# Reading a nanobody interface on L-asparaginase, mutation by mutation

The target, an L-asparaginase from Xanthomonadales (possibly a single domain): MNATRQAIAKAMDDSAAAWTAGDLDGFMRLYEDAPTTRYINAHGMVTGYAAIRAAYAPRFSAATGKPMGKLRLELIDVQQLGPQHAFVIGRYHLAQPDGSEATGITTLLFHAHDGQWHIVVDHTS

The starting binder, a 120-residue nanobody: QVQLQESGGGLVQAGGSLRLSCAASGSLSSFDAMGWYRQAPGKQRELVAAISSQGGTDYANSVKGRFTISRDNAANTVYLQMNSLKPEDTAVYYCNVARFGSYRDTEFYWGQGTQVTVSS

The target site combines helices, strands and loops. Trp19, Phe27, Leu71 and Tyr92 form a largely hydrophobic pocket, near Tyr39, Asn41 and His43. A neighboring surface runs from Ala54 to Lys66. Numbering is sequential along each chain, not by an antibody scheme.

Every structure here is predicted, and every binding outcome is computed from those structures rather than measured. Each variant mutates the incumbent, the best binder so far, and is compared with it.

## 1. p.Tyr103Lys and p.Glu107Asp

Q: In the binder's CDR3, Tyr103 packs against target Trp19, Leu71, Tyr92, Leu94 and Thr124, and Glu107 against His43. What is the expected effect of these mutations?

A: Binding is expected to diminish sharply, and no reliable complex emerges. A charge in a hydrophobic pocket is a plausible cause, though the shorter acid may contribute. The starting design stays.

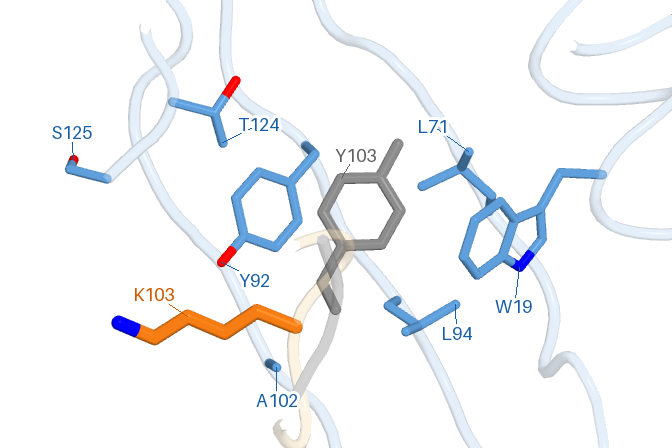
p.Tyr103Lys near target Trp19, Leu71 and Tyr92, with the old side chain gray, the new one orange and target residues blue. Throughout, dashed lines are the polar contacts of just the one model drawn; the text follows the consensus of the predictions, so the two can differ.

## 2. p.Arg104Gly and p.Thr106Ile

Q: CDR3's Arg104 hydrogen-bonds to target Tyr31 and Tyr56 and forms a salt bridge with Asp122. Its backbone bonds to Tyr39 and Asn41, and Thr106's backbone also bonds to Asn41. Verdict?

A: Predicted beneficial, and both mutations carry forward. The backbone bonds survive, and Ile106 adds packing on target Ala55 and Tyr56. Binder Ser102 now bonds to Tyr92, and Tyr103 reaches Phe27. Better nonpolar packing may outweigh the lost arginine contacts, but the credit is shared.

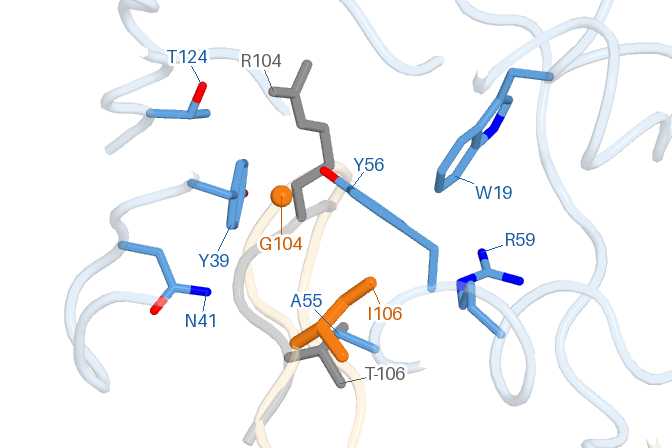
p.Arg104Gly and p.Thr106Ile beside target Tyr39, Asn41, Ala55 and Tyr56.

## 3. p.Tyr103Glu and p.Glu107Leu

Q: Binder Tyr103 fills the target's pocket, and Glu107 rests on target His43. Is binding preserved?

A: No, predicted binding is greatly reduced, and the placement becomes uncertain. Burying a carboxylate is generally costly, although Leu107 could also matter.

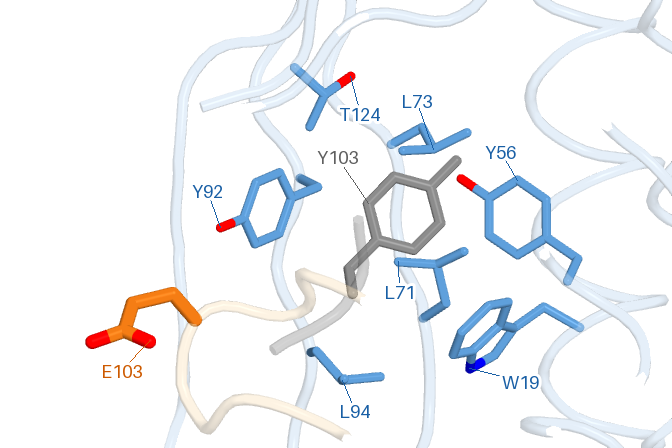
p.Tyr103Glu, laid onto the earlier design's pose, near target Trp19, Leu71 and Tyr92.

## 4. p.Ser52Tyr and p.Asp58Ile

Q: In CDR2, Ser52 bonds to the target's Ala63 backbone and packs on Thr64. Asp58 bonds to Ser61 and the Ala62 backbone. Do these mutations cost us anything?

A: Yes, some predicted binding is lost. Tyr52 finds a bond to the target's Pro58 backbone, but Ile58 only grazes the surface. Losing the aspartate's hydrogen bonds may be the greater cost.

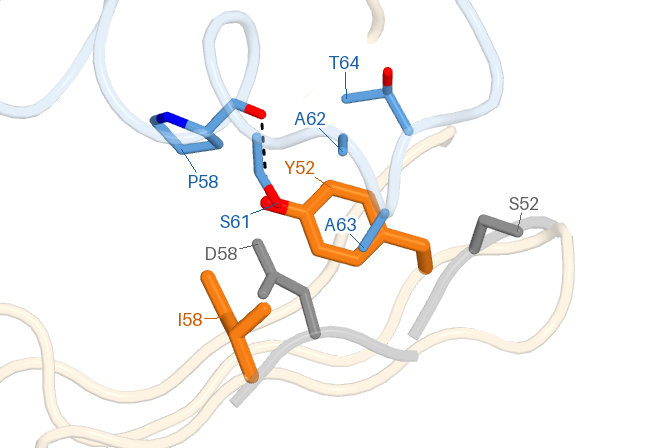
p.Ser52Tyr and p.Asp58Ile against target Pro58, Ser61, Ala63 and Thr64.

## 5. p.Asp32Leu and p.Phe100Met

Q: CDR1's Asp32 brushes target Lys66, while CDR3's Phe100 packs on Pro58, Arg59, Thr64 and Lys66. What is the predicted consequence?

A: Decline, and a steep one, with no dependable binding position. Methionine lacks a flat ring to lay against these residues, and leucine removes a charge near the lysine. Either could matter.

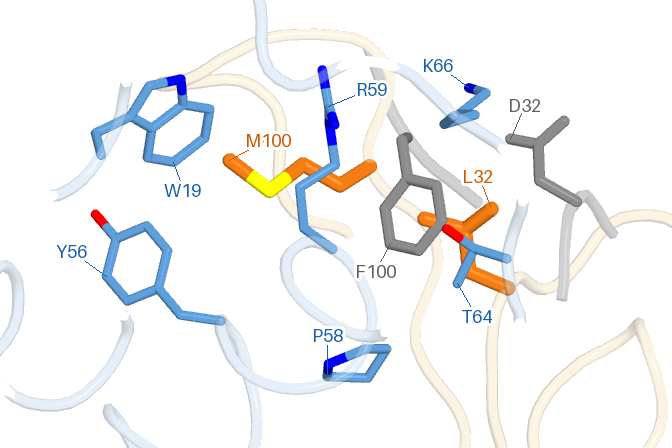
p.Phe100Met and p.Asp32Leu near target Pro58, Arg59, Thr64 and Lys66.

## 6. p.Gly104Val and p.Phe108Leu

Q: Binder Gly104 makes backbone bonds to target Tyr39 and Asn41, and CDR3's Phe108 packs on Val46 and Ala55. What effect should we expect?

A: A large drop in predicted binding, without a trustworthy complex. Branched valine may distort the bonded backbone, though its effect cannot be separated from leucine's.

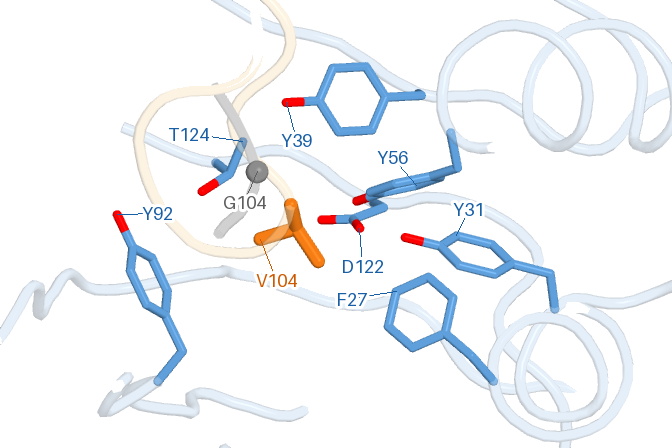
p.Gly104Val among target Tyr39, Tyr56, Tyr92 and Thr124.

## 7. p.Ser52Trp and p.Ser102Thr

Q: Binder Ser52 bonds to the target's Ala63 backbone, and CDR3's Ser102 bonds to Tyr92. Verdict?

A: Predicted detrimental. Trp52 spreads over target Pro58, Ser61, Ala63 and Thr64 but gives up the hydrogen bond. Thr102 keeps its bond and adds packing on target Ala102. Binder Tyr103 loses Thr124, so the extra bulk may shift the loop.

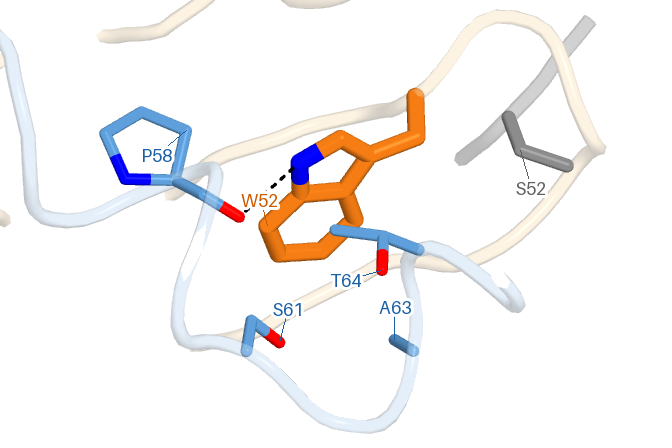
p.Ser52Trp over target Pro58, Ser61, Ala63 and Thr64.

## 8. p.Gly104Pro

Q: Binder Gly104 holds target Tyr39 and Asn41 through its backbone. Is binding preserved with proline?

A: No, it is predicted to be much weaker. Pro104 packs on target Tyr39, Tyr92 and Thr124, but its bond to Asn41 goes, as does binder Ser102's to Tyr92. Proline's rigidity and missing amide hydrogen probably disrupt the pairing.

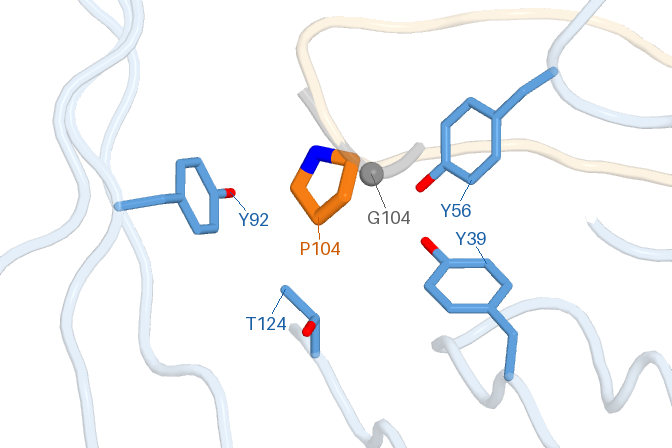
p.Gly104Pro beside target Tyr39, Tyr56, Tyr92 and Thr124.

## 9. p.Gly104Tyr

Q: Binder Gly104 bonds to target Tyr39 and Asn41 with no side chain at all. Does adding a ring cost us anything?

A: Yes, the predicted loss is large. Tyr104 packs on target Trp19, Phe27, Leu71, Tyr92 and Thr124, but both backbone bonds disappear. It seems to compete for the pocket that binder Tyr103 already uses.

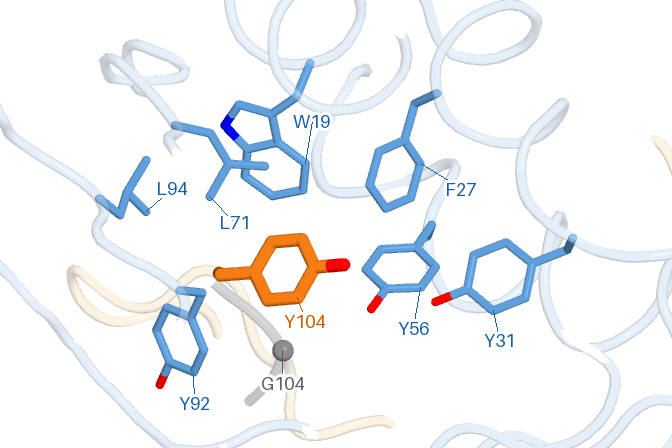
p.Gly104Tyr among target Trp19, Phe27, Leu71 and Tyr92.

## 10. p.Tyr103Arg and p.Ile106Thr

Q: Binder Tyr103 sits in the target's pocket, and Ile106 covers target Ala55 and Tyr56. What is the predicted consequence?

A: Decline. It is severe, and the model cannot place the binder convincingly. Both mutations make a packing side chain more polar, which probably suits neither spot.

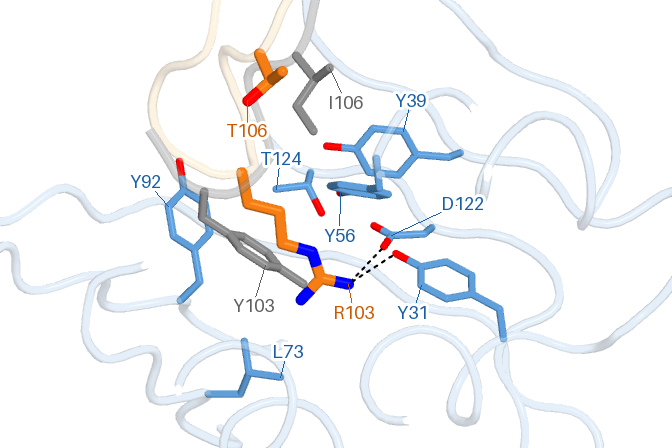
p.Tyr103Arg and p.Ile106Thr near target Tyr39, Tyr56, Tyr92 and Asp122.

## 11. p.Gly104Trp

Q: Binder Gly104 contributes its backbone bonds to target Tyr39 and Asn41. What is the expected effect of tryptophan?

A: Binding is expected to diminish. Trp104 enters the pocket and loses both bonds, while binder Tyr103 gives up target Trp19 and Phe27. One ring apparently displaces the other. The contacts don't explain why this costs less than tyrosine.

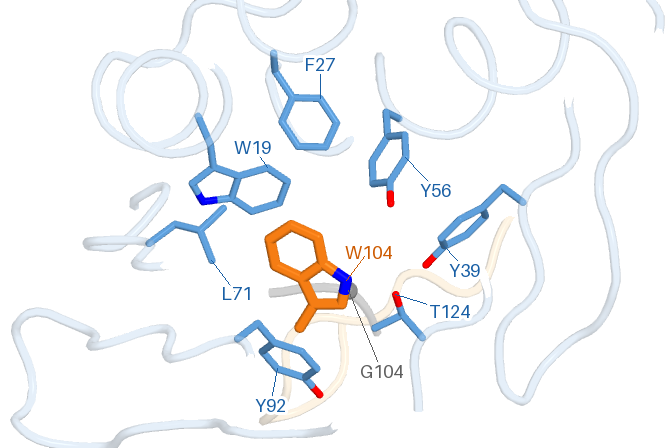
p.Gly104Trp near target Trp19, Phe27 and Tyr92, with the old binder laid onto the new pose.

## 12. p.Asp105Ser

Q: CDR3's Asp105 hydrogen-bonds to target His43. Verdict on serine?

A: Detrimental, by prediction. Ser105 makes only glancing contact with target Tyr39, Asn41 and His43. It is probably too short to replace the carboxylate's bond.

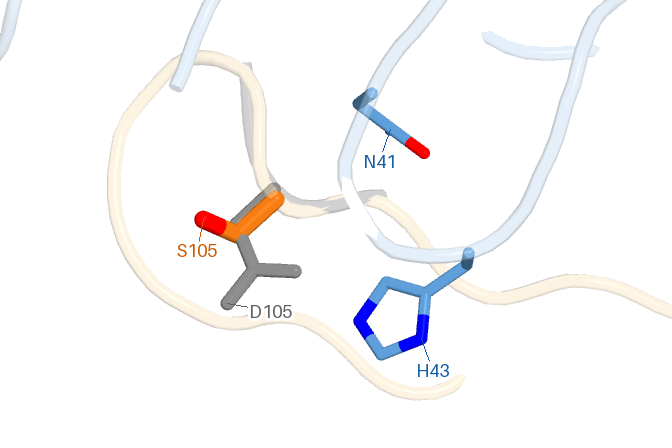
p.Asp105Ser next to target Asn41 and His43.

## 13. p.Phe108Gln

Q: Binder Phe108 lies against target Val46 and Ala55. Is binding preserved with glutamine?

A: Preserved and improved in the prediction, making this the incumbent. Gln108 keeps Ala55 and loses Val46, so the contacts don't explain the gain. The ring evidently isn't required.

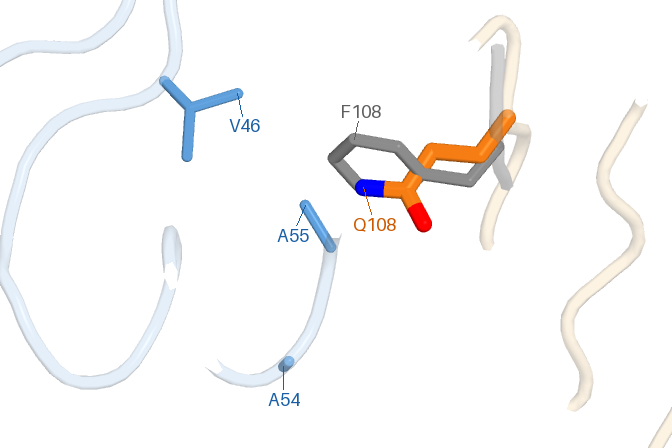
p.Phe108Gln beside target Val46, Ala54 and Ala55.

## 14. p.Ser52His and p.Ala98Gln

Q: Binder Ser52 bonds to the target's Ala63 backbone and packs on Thr64, while CDR3's Ala98 hardly reaches Pro58. Does this pair cost us anything?

A: No, it gains predicted binding, and both mutations are kept. His52 trades the bond for packing across target Pro58, Ala63 and Thr64. Gln98 packs on Pro58 and bonds to the Ala55 backbone, although binder Gln108 loses its Ala55 contact. Glutamine's reach may help, but neither mutation is tested alone.

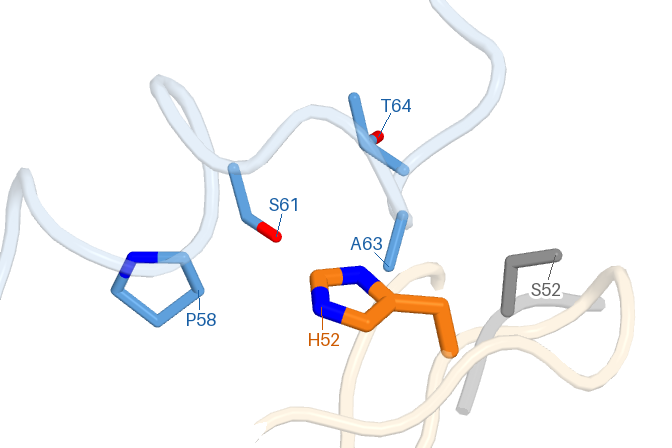
p.Ser52His against target Pro58, Ser61, Ala63 and Thr64.

## 15. p.Gly104Arg and p.Ile106Thr

Q: Binder Gly104 bonds to target Tyr39 and Asn41, and Ile106 now packs on Tyr39, Ala55 and Tyr56. What is predicted if both starting residues return?

A: Decline. Arg104 regains its salt bridge with target Asp122 and several hydrogen bonds. However, binder Thr106 loses the packing, and Tyr103 loses target Phe27 and Leu73. The polar network apparently doesn't repay that loss.

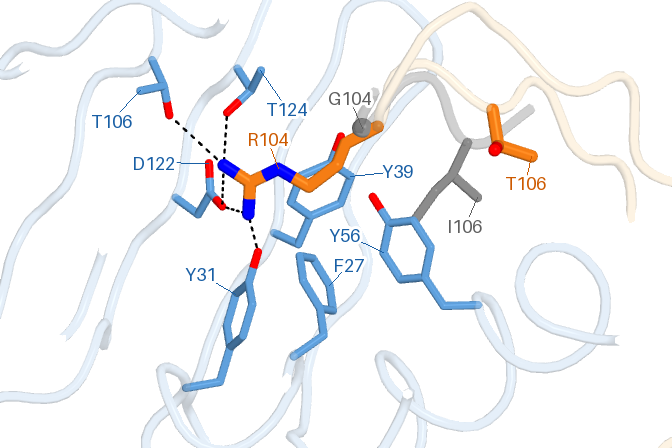
p.Gly104Arg and p.Ile106Thr among target Tyr31, Tyr39, Tyr56 and Asp122.

## 16. p.Ile106Gln

Q: Binder Ile106 packs on target Tyr39, Ala55 and Tyr56 and makes a backbone bond to Asn41. What effect is expected from glutamine?

A: Binding is expected to fall steeply, with no credible docking. Since this is the only mutation, it suggests that the patch prefers a nonpolar side chain.

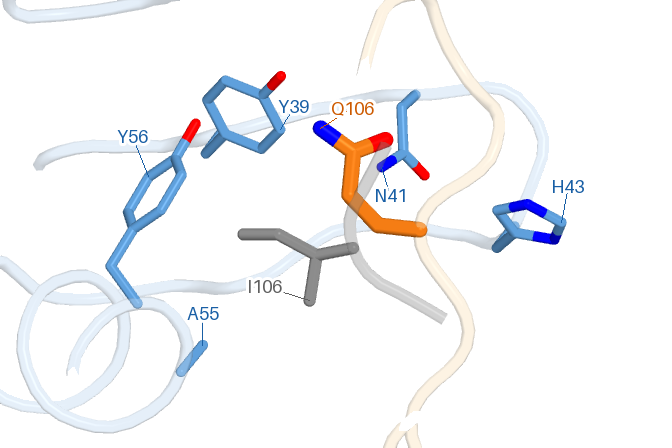
p.Ile106Gln, laid onto the earlier design's pose, near target Tyr39, Ala55 and Tyr56.

## 17. p.Phe100Trp

Q: Binder Phe100 now packs on target Pro58, Arg59 and Lys66 and makes a backbone bond to Lys66. Verdict on tryptophan?

A: Predicted beneficial, and it becomes the incumbent. Trp100 loses that bond but keeps the packing and adds Thr64. The broader ring probably covers this surface more fully.

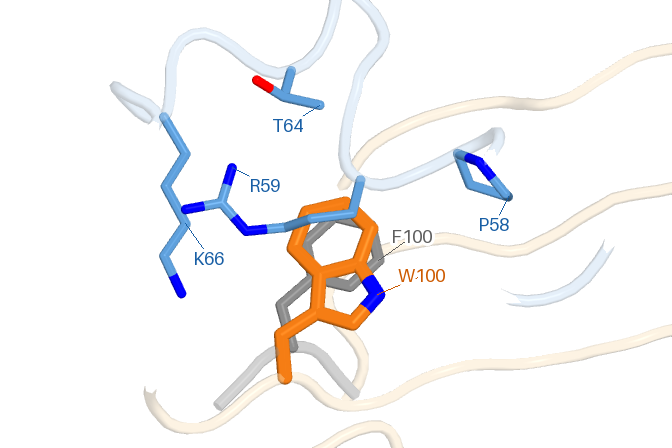
p.Phe100Trp against target Pro58, Arg59, Thr64 and Lys66.

## What this target wants

Variant 17 is the best overall, with a confidently modelled interface and far better predicted binding than the start. It carries p.Ser52His, p.Ala98Gln, p.Phe100Trp, p.Arg104Gly, p.Thr106Ile and p.Phe108Gln.

Its sequence: QVQLQESGGGLVQAGGSLRLSCAASGSLSSFDAMGWYRQAPGKQRELVAAIHSQGGTDYANSVKGRFTISRDNAANTVYLQMNSLKPEDTAVYYCNVQRWGSYGDIEQYWGQGTQVTVSS

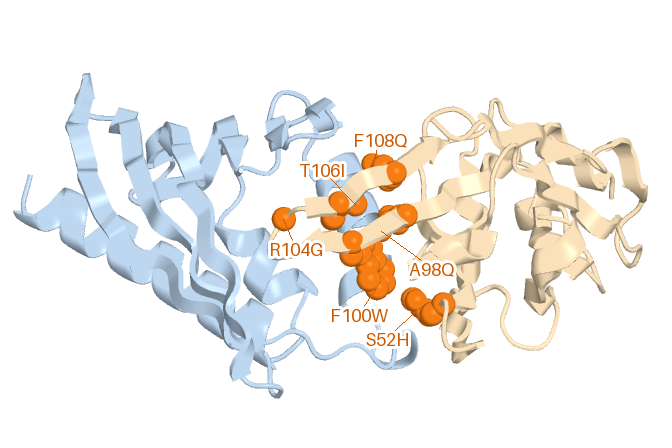
The final complex, with the target pale blue, the binder pale orange and side chains that differ from the start as orange spheres.

The predictions favor an interface carried by CDR3. Binder Tyr103 fills the pocket around target Trp19, Phe27, Leu71 and Tyr92. Gly104 leaves it room while bonding to Tyr39 and Asn41, and nonpolar Ile106 covers Ala55 and Tyr56. A broad aromatic at binder position 100 suits the surface from target Pro58 to Lys66.

Around that core, the favored design keeps hydrogen bonds from binder Asp105 to target His43, Ser102 to Tyr92, Asp58 to Ser61 and Gln98 to the Ala55 backbone. Glutamine is preferred to phenylalanine at binder position 108, and histidine is accepted at 52.

The predictions disfavor proline or large rings at binder position 104, a polar side chain at 106 and shortening Asp105 to serine. Charges at 103 and tyrosine or tryptophan at 52 also look worth avoiding, though each appears only alongside a second mutation.